# Side chains at a nanobody interface with a DUF448 protein

The target is a bacterial DUF448 domain-containing protein: MSFARPSARAVHVPMRTCVGCRRRAPAAELLRVHRAGDGVLALGAGPGRGAWLCGEPSTLTCFDQAVRRRALARTLRAALSATELAELRATLEGRRLGGPTPEETKA

The starting binder is a nanobody (VHH) of 116 residues: QVQLQESGGGLVQPGGSLRLSCAASGDTSGVYLVGWYRQSPGKQRELVATIDVIGSTNHVYSVKGRFTISRENAKNAWYLQMNSLKPEDTGVYYCHALEVTGDESWGQGTQVTVSS

This is the structural model for those sequences.
Amino acid sequence: MSFARPSARAVHVPMRTCVGCRRRAPAAELLRVHRAGDGVLALGAGPGRGAWLCGEPSTLTCFDQAVRRRALARTLRAALSATELAELRATLEGRRLGGPTPEETKA
Amino acid sequence: QVQLQESGGGLVQPGGSLRLSCAASGDTSGVYLVGWYRQSPGKQRELVATIDVIGSTNHVYSVKGRFTISRENAKNAWYLQMNSLKPEDTGVYYCHALEVTGDESWGQGTQVTVSS
């Protein structure tokens, strides 16, 4: 198996597809979900296959759509329990990709 | 295979309160997310609030601070407490469950009317 190499002549922005809504976007704008070495679902960088989701404000909508489409389990090649999905959902809700912090919301 | 039934709707004056209930029958062990949606005449059904199996909640901006989704300890019923009701909250409210299999279940809906 070989990978197609991107052009080295330009700054290539790696593109990924959100498994919920199917939009292509730069990987830097998306959240990555993967299976960590112990099989636990984790966010962020790491080895292996990842599933990509839109960042805020669409993150939870796209996560739920990925469940409806069975795309999350398929992409990660893992059966996911209700508790595992809810825990991942809670983690996604708590992460903010460049969004305001509590201190940024006081006026 | 989950079946949902809503109750608690009715006619209420602006500023009033209602509590909607959603009762589930069947096996709820696969349900990971429950939501309340509403549909006003001539509009599309819209999300109001969600609660997951570990109790984490989300509310859309237009109801934040006025509506609260909650869950019964036995995980067979869910509620939407609606306070400070406004005429724009009028519509049919639906309970929705999303299972880990991707299966979705909807209730039949309960009418909420906010009018003088």

The site is mainly helical, covering target residues Leu60 to Arg68 and Ala82 to Glu93, with Arg70, Leu80 and Ser81 in loops. It mixes nonpolar side chains (Phe63, Val67, Leu85, Ala86) with charged ones (Asp64, Arg68, Arg89, Glu93). All three nanobody binding loops, CDR1 to CDR3, reach it. Numbering is sequential along each chain and follows no antibody scheme.

Every structure and every change in binding described here comes from computation, and none has been checked by measurement. Each step is compared with the working design, the best so far.

## CDR1 and CDR3 around target Val67 and Arg68

The first step pairs Y32H in CDR1 with G102L in CDR3, and the modelled interaction gets weaker. Binder Tyr32 lies against target Phe63, Val67, Leu85 and Arg89 and hydrogen-bonds to Asp64, while binder Gly102 just brushes Val67 and Arg68. The variant cannot be placed reliably, so its contacts are unknown. A smaller ring at 32 or added bulk at 102 could be responsible, and this step cannot separate them. Neither is kept.

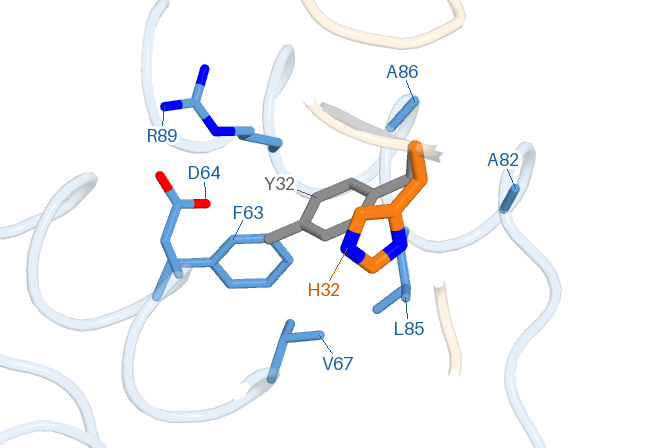
Y32H, overlaid on the earlier pose near target Phe63, Asp64, Val67 and Leu85, with the old side chain gray, the new one orange and target residues blue. Here and below, any dashes link polar atoms that lie close in one sampled model; the text follows the consensus of the predictions, so the two can differ.

V31T, in CDR1, leaves predicted binding about the same. Binder Val31 only grazes target Ala82, and so does threonine. Exchanging a methyl for a hydroxyl probably matters little with so little contact, and valine stays.

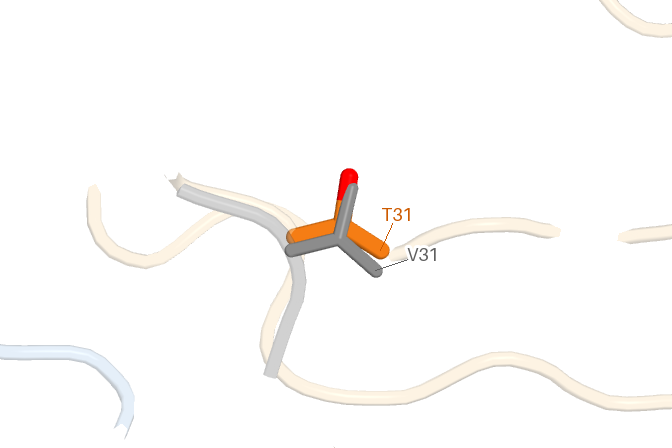
V31T, with no target residue close enough to draw.

G102T, in CDR3, is expected to hurt. Glycine's light contact with target Val67 and Arg68 gives way to an uncertain pose. Glycine takes little room and allows backbone angles that other residues resist, and the loop may need either property. The working design keeps it.

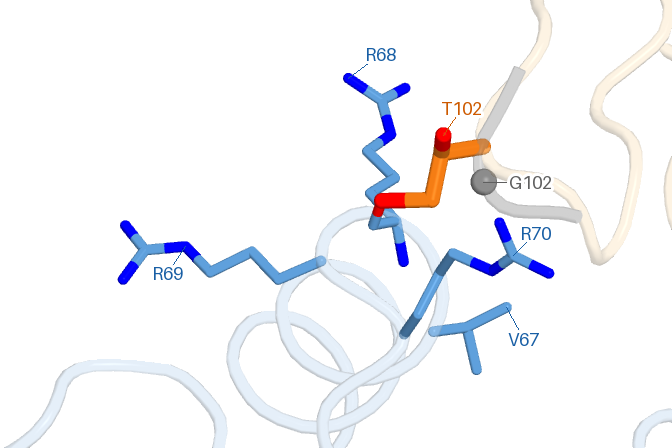
G102T beside target Val67, Arg68, Arg69 and Arg70.

With E104Y, also in CDR3, the modelled interaction hardly changes. Binder Glu104 rests against target Arg68 and forms a salt bridge with it. Tyrosine keeps the packing and offers a hydrogen bond in place of the charge pair, apparently an even trade. Glu104 is retained.

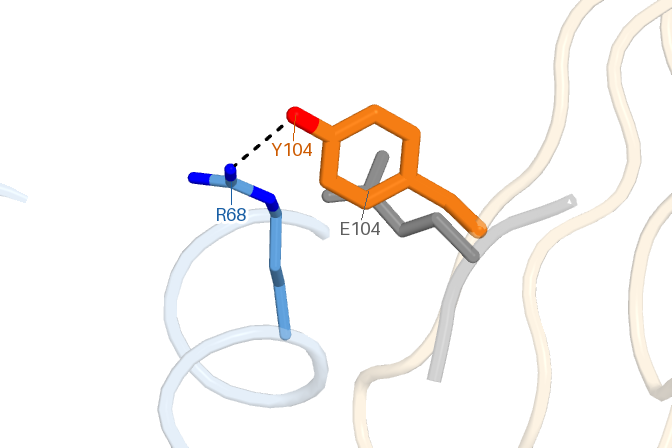
E104Y next to target Arg68.

Y32D is predicted to weaken binding. The ring that covers target Phe63, Val67 and Leu85 is gone, and no dependable pose emerges. Aspartate is short and charged, so it probably suits both this nonpolar patch and the nearby target Asp64 poorly. Tyr32 stays.

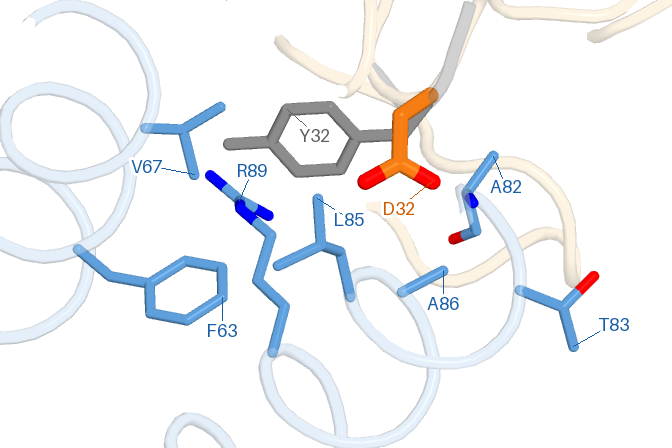
Y32D, overlaid on the earlier pose among target Phe63, Val67, Leu85 and Arg89.

## CDR3 near target Ala82 and Arg70

V100M is computed to be roughly neutral. Binder Val100 sits against target Ala82 and Leu85, whereas methionine keeps Ala82 and reaches Ser81 instead of Leu85. The flexible chain seems to find a different but equivalent resting place, and it is not adopted.

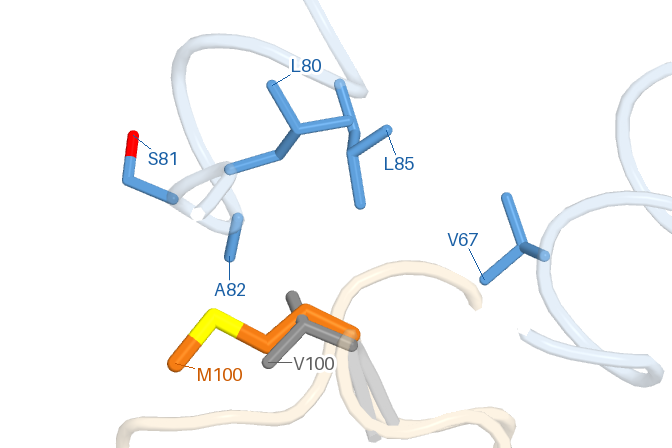
V100M, with the old binder overlaid on the new pose, near target Ser81, Ala82 and Leu85.

V100L is computed to be unfavorable. Valine's contacts with target Ala82 and Leu85 cannot be compared with leucine's, because the variant's placement is doubtful. Since the longer methionine is tolerated, size alone is an unlikely cause. Leucine's branch, one carbon farther out than valine's, may fit badly. Val100 remains.

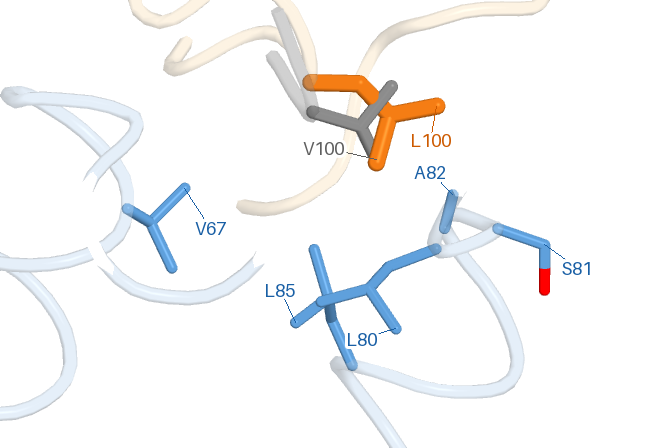
V100L near target Val67, Leu80, Ala82 and Leu85.

The next step combines T28I in CDR1 with T101D in CDR3, and the modelled interaction gets stronger. Binder position 28 has no consistent target contact before or after. At 101, threonine's faint contact with target Arg70 becomes a backbone hydrogen bond, and aspartate also brings negative charge near that arginine. This is a plausible source of the gain, but neither replacement is tested alone, so the credit belongs to the pair. Both enter the working design.

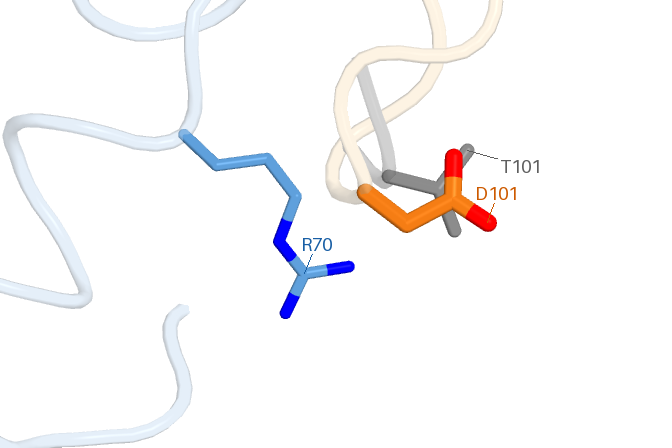
T101D beside target Arg70.

## CDR2 near target Ala86 and Arg89

D52T is predicted to strengthen binding by a large margin. Binder Asp52 and the new threonine both lie against target Ala86, so the contacts alone do not explain the gain. One reading is that a carboxylate pays heavily for losing water next to a nonpolar alanine, while threonine is uncharged and offers a methyl group. Thr52 is carried forward.

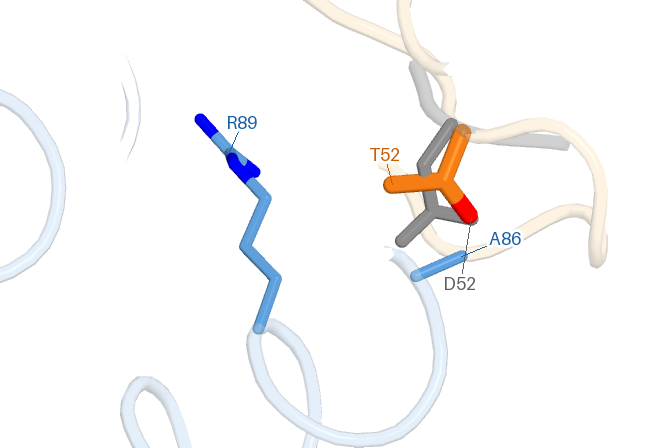
D52T with target Ala86 and Arg89.

T50D makes little difference to the modelled interaction. Binder Thr50 is only marginally in contact with target Arg89, and aspartate forms a salt bridge there. However, it also comes close to the like charge of target Asp64, and binder Asn58 loses its hydrogen bond to target Glu93. The gain and the costs appear to cancel, which shows why a new salt bridge must be judged with its surroundings. Thr50 stays.

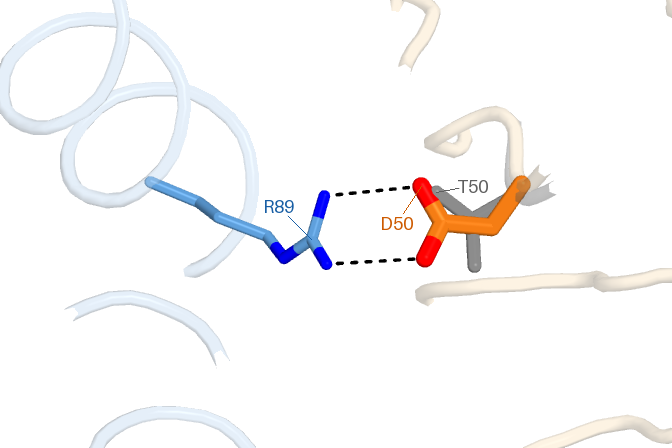
T50D next to target Arg89.

## Binder positions 31, 32 and 102

V31I is expected neither to help nor to hurt. Isoleucine, like valine, only skims target Ala82, so its extra carbon apparently finds nothing useful to cover. The working design is unchanged.

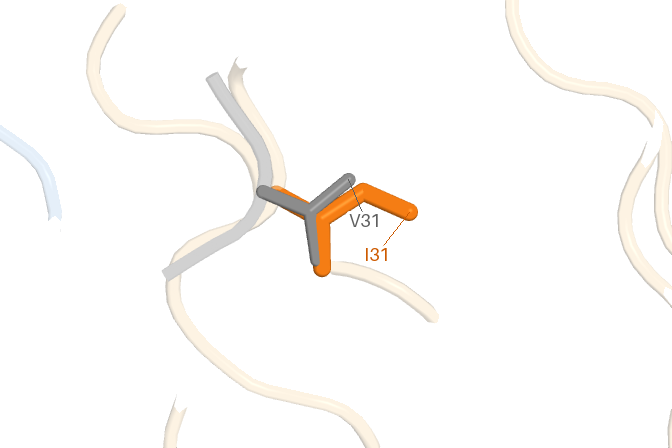
V31I, with no target residue within drawing range.

With G102N, the modelled interaction gets much weaker. In the working design, binder Gly102 lightly touches target Val67, Arg68 and Arg70, and asparagine retains only the Arg70 contact. Losing such faint contacts hardly accounts for so large an effect. Taken with the threonine result, it suggests that the loop depends on glycine's small size or backbone freedom. Gly102 is kept.

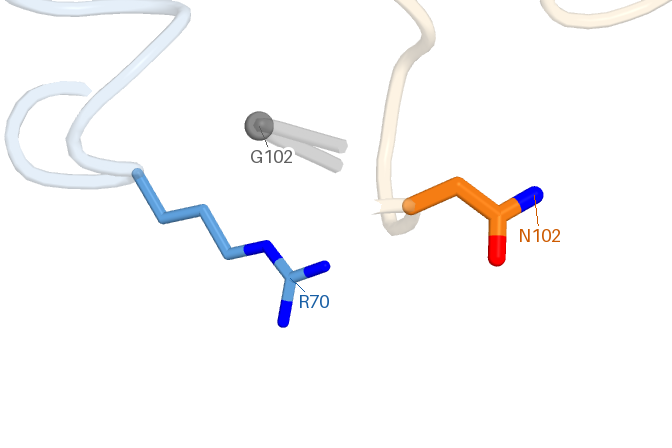
G102N, with the old binder overlaid on the new pose, beside target Arg70.

Y32N is computed to be strongly unfavorable. By now binder Tyr32 contacts target Phe63, Val67, Ala82, Leu85, Ala86 and Arg89, with hydrogen bonds to Asp64 and Arg89. The asparagine variant has no trustworthy pose. An amide can form hydrogen bonds, but it is presumably too short and polar to stand in for the ring, and it is dropped.

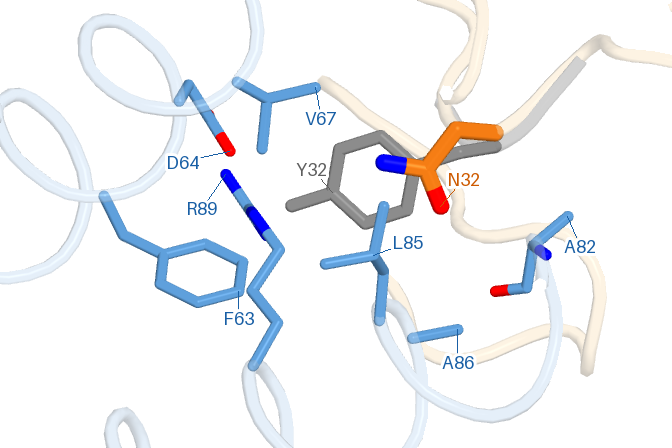
Y32N, overlaid on the earlier pose among target Phe63, Asp64, Val67, Leu85 and Arg89.

Y32R is likewise expected to hurt a great deal. Tyrosine's contacts are again exchanged for an unresolved pose. Arginine is long and could in principle pair with target Asp64, but it would put positive charge beside target Arg89 and the nonpolar patch. All the variants at 32 fit the idea that this spot needs a large aromatic side chain with a polar tip. Tyr32 stays.

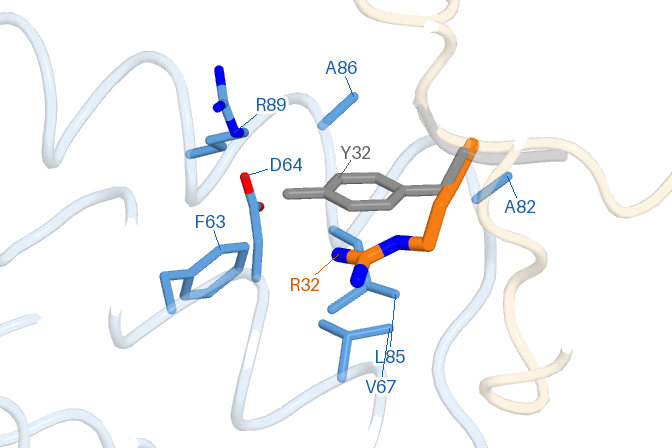
Y32R, overlaid on the earlier pose among target Phe63, Asp64, Val67, Leu85 and Arg89.

## CDR2 at target Glu93, and the edge of CDR1

N58K, in CDR2, is expected to help. Binder Asn58 hydrogen-bonds to target Glu93, and lysine turns this into a salt bridge. Elsewhere, binder Tyr32 loses its packing against target Ala86 and Arg89 and its hydrogen bond to Arg89. The charge pair seems to outweigh those losses, and Lys58 joins the working design.

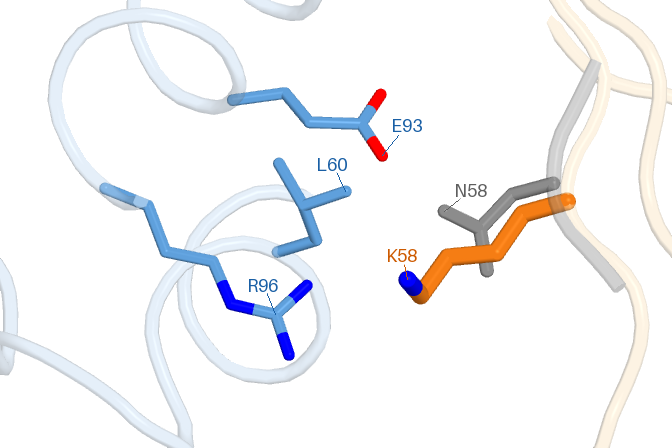
N58K with target Leu60, Glu93 and Arg96.

V31I, tried now alongside Lys58, is predicted to weaken binding. Either residue at binder position 31 still just grazes target Ala82. Binder Tyr32 even regains contact with target Ala86 and Arg89, and binder Leu98 gains contact with Val67, so the contacts do not explain the decline. A replacement that is neutral in one background need not be neutral in another. Val31 stays.

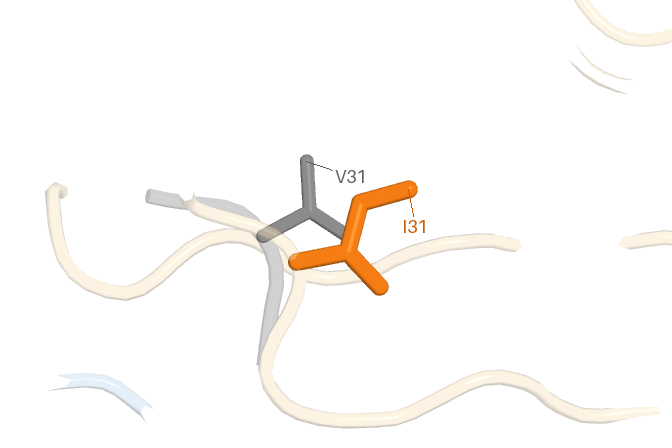
V31I in the Lys58 design, with no target residue near enough to show.

## The whole interface

The best design overall carries T28I, D52T, N58K and T101D: QVQLQESGGGLVQPGGSLRLSCAASGDISGVYLVGWYRQSPGKQRELVATITVIGSTKHVYSVKGRFTISRENAKNAWYLQMNSLKPEDTGVYYCHALEVDGDESWGQGTQVTVSS

Its predicted binding is much stronger than that of the starting design, and its interface is modelled with confidence.

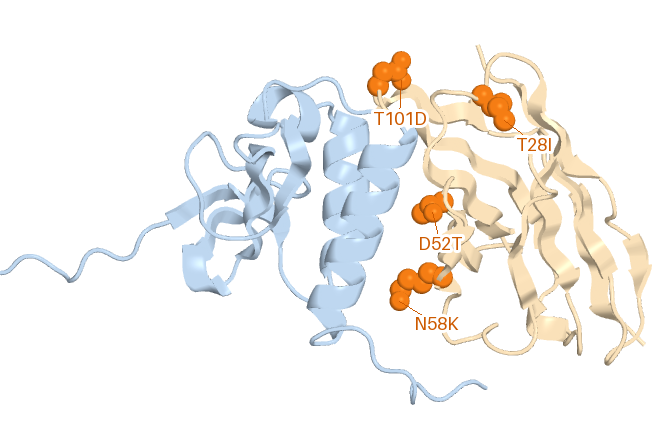
The final complex, with the target pale blue, the binder pale orange and side chains that differ from the start as orange spheres.

The predictions favor a binder built around Tyr32, whose ring covers target Phe63, Val67, Ala82 and Leu85 while it hydrogen-bonds to Asp64. Nonpolar binder residues extend the contact: Val100 on target Ala82 and Leu85, Val53 on Ala82, Ile54 on Ala86 and Glu87, Leu33 on Asp64 and Arg89, and Leu98 on Asp64 and Arg68. Of these, only position 100 is varied, and it accepts valine or methionine. At binder position 52, threonine is strongly preferred to aspartate.

Around this core, the predictions favor complementary charges. Binder Lys58 pairs with target Glu93, Asp103 with Arg70, and Glu104 with Arg68, where tyrosine does about as well. Binder Asp101, favored together with Ile28, adds a backbone hydrogen bond to target Arg70.

The predictions argue against short polar or charged side chains at binder position 32, replacing Gly102, leucine at 100, and isoleucine at 31 once Lys58 is present. An acid at binder position 50 brings no net computed gain, probably in part because target Asp64 is so close.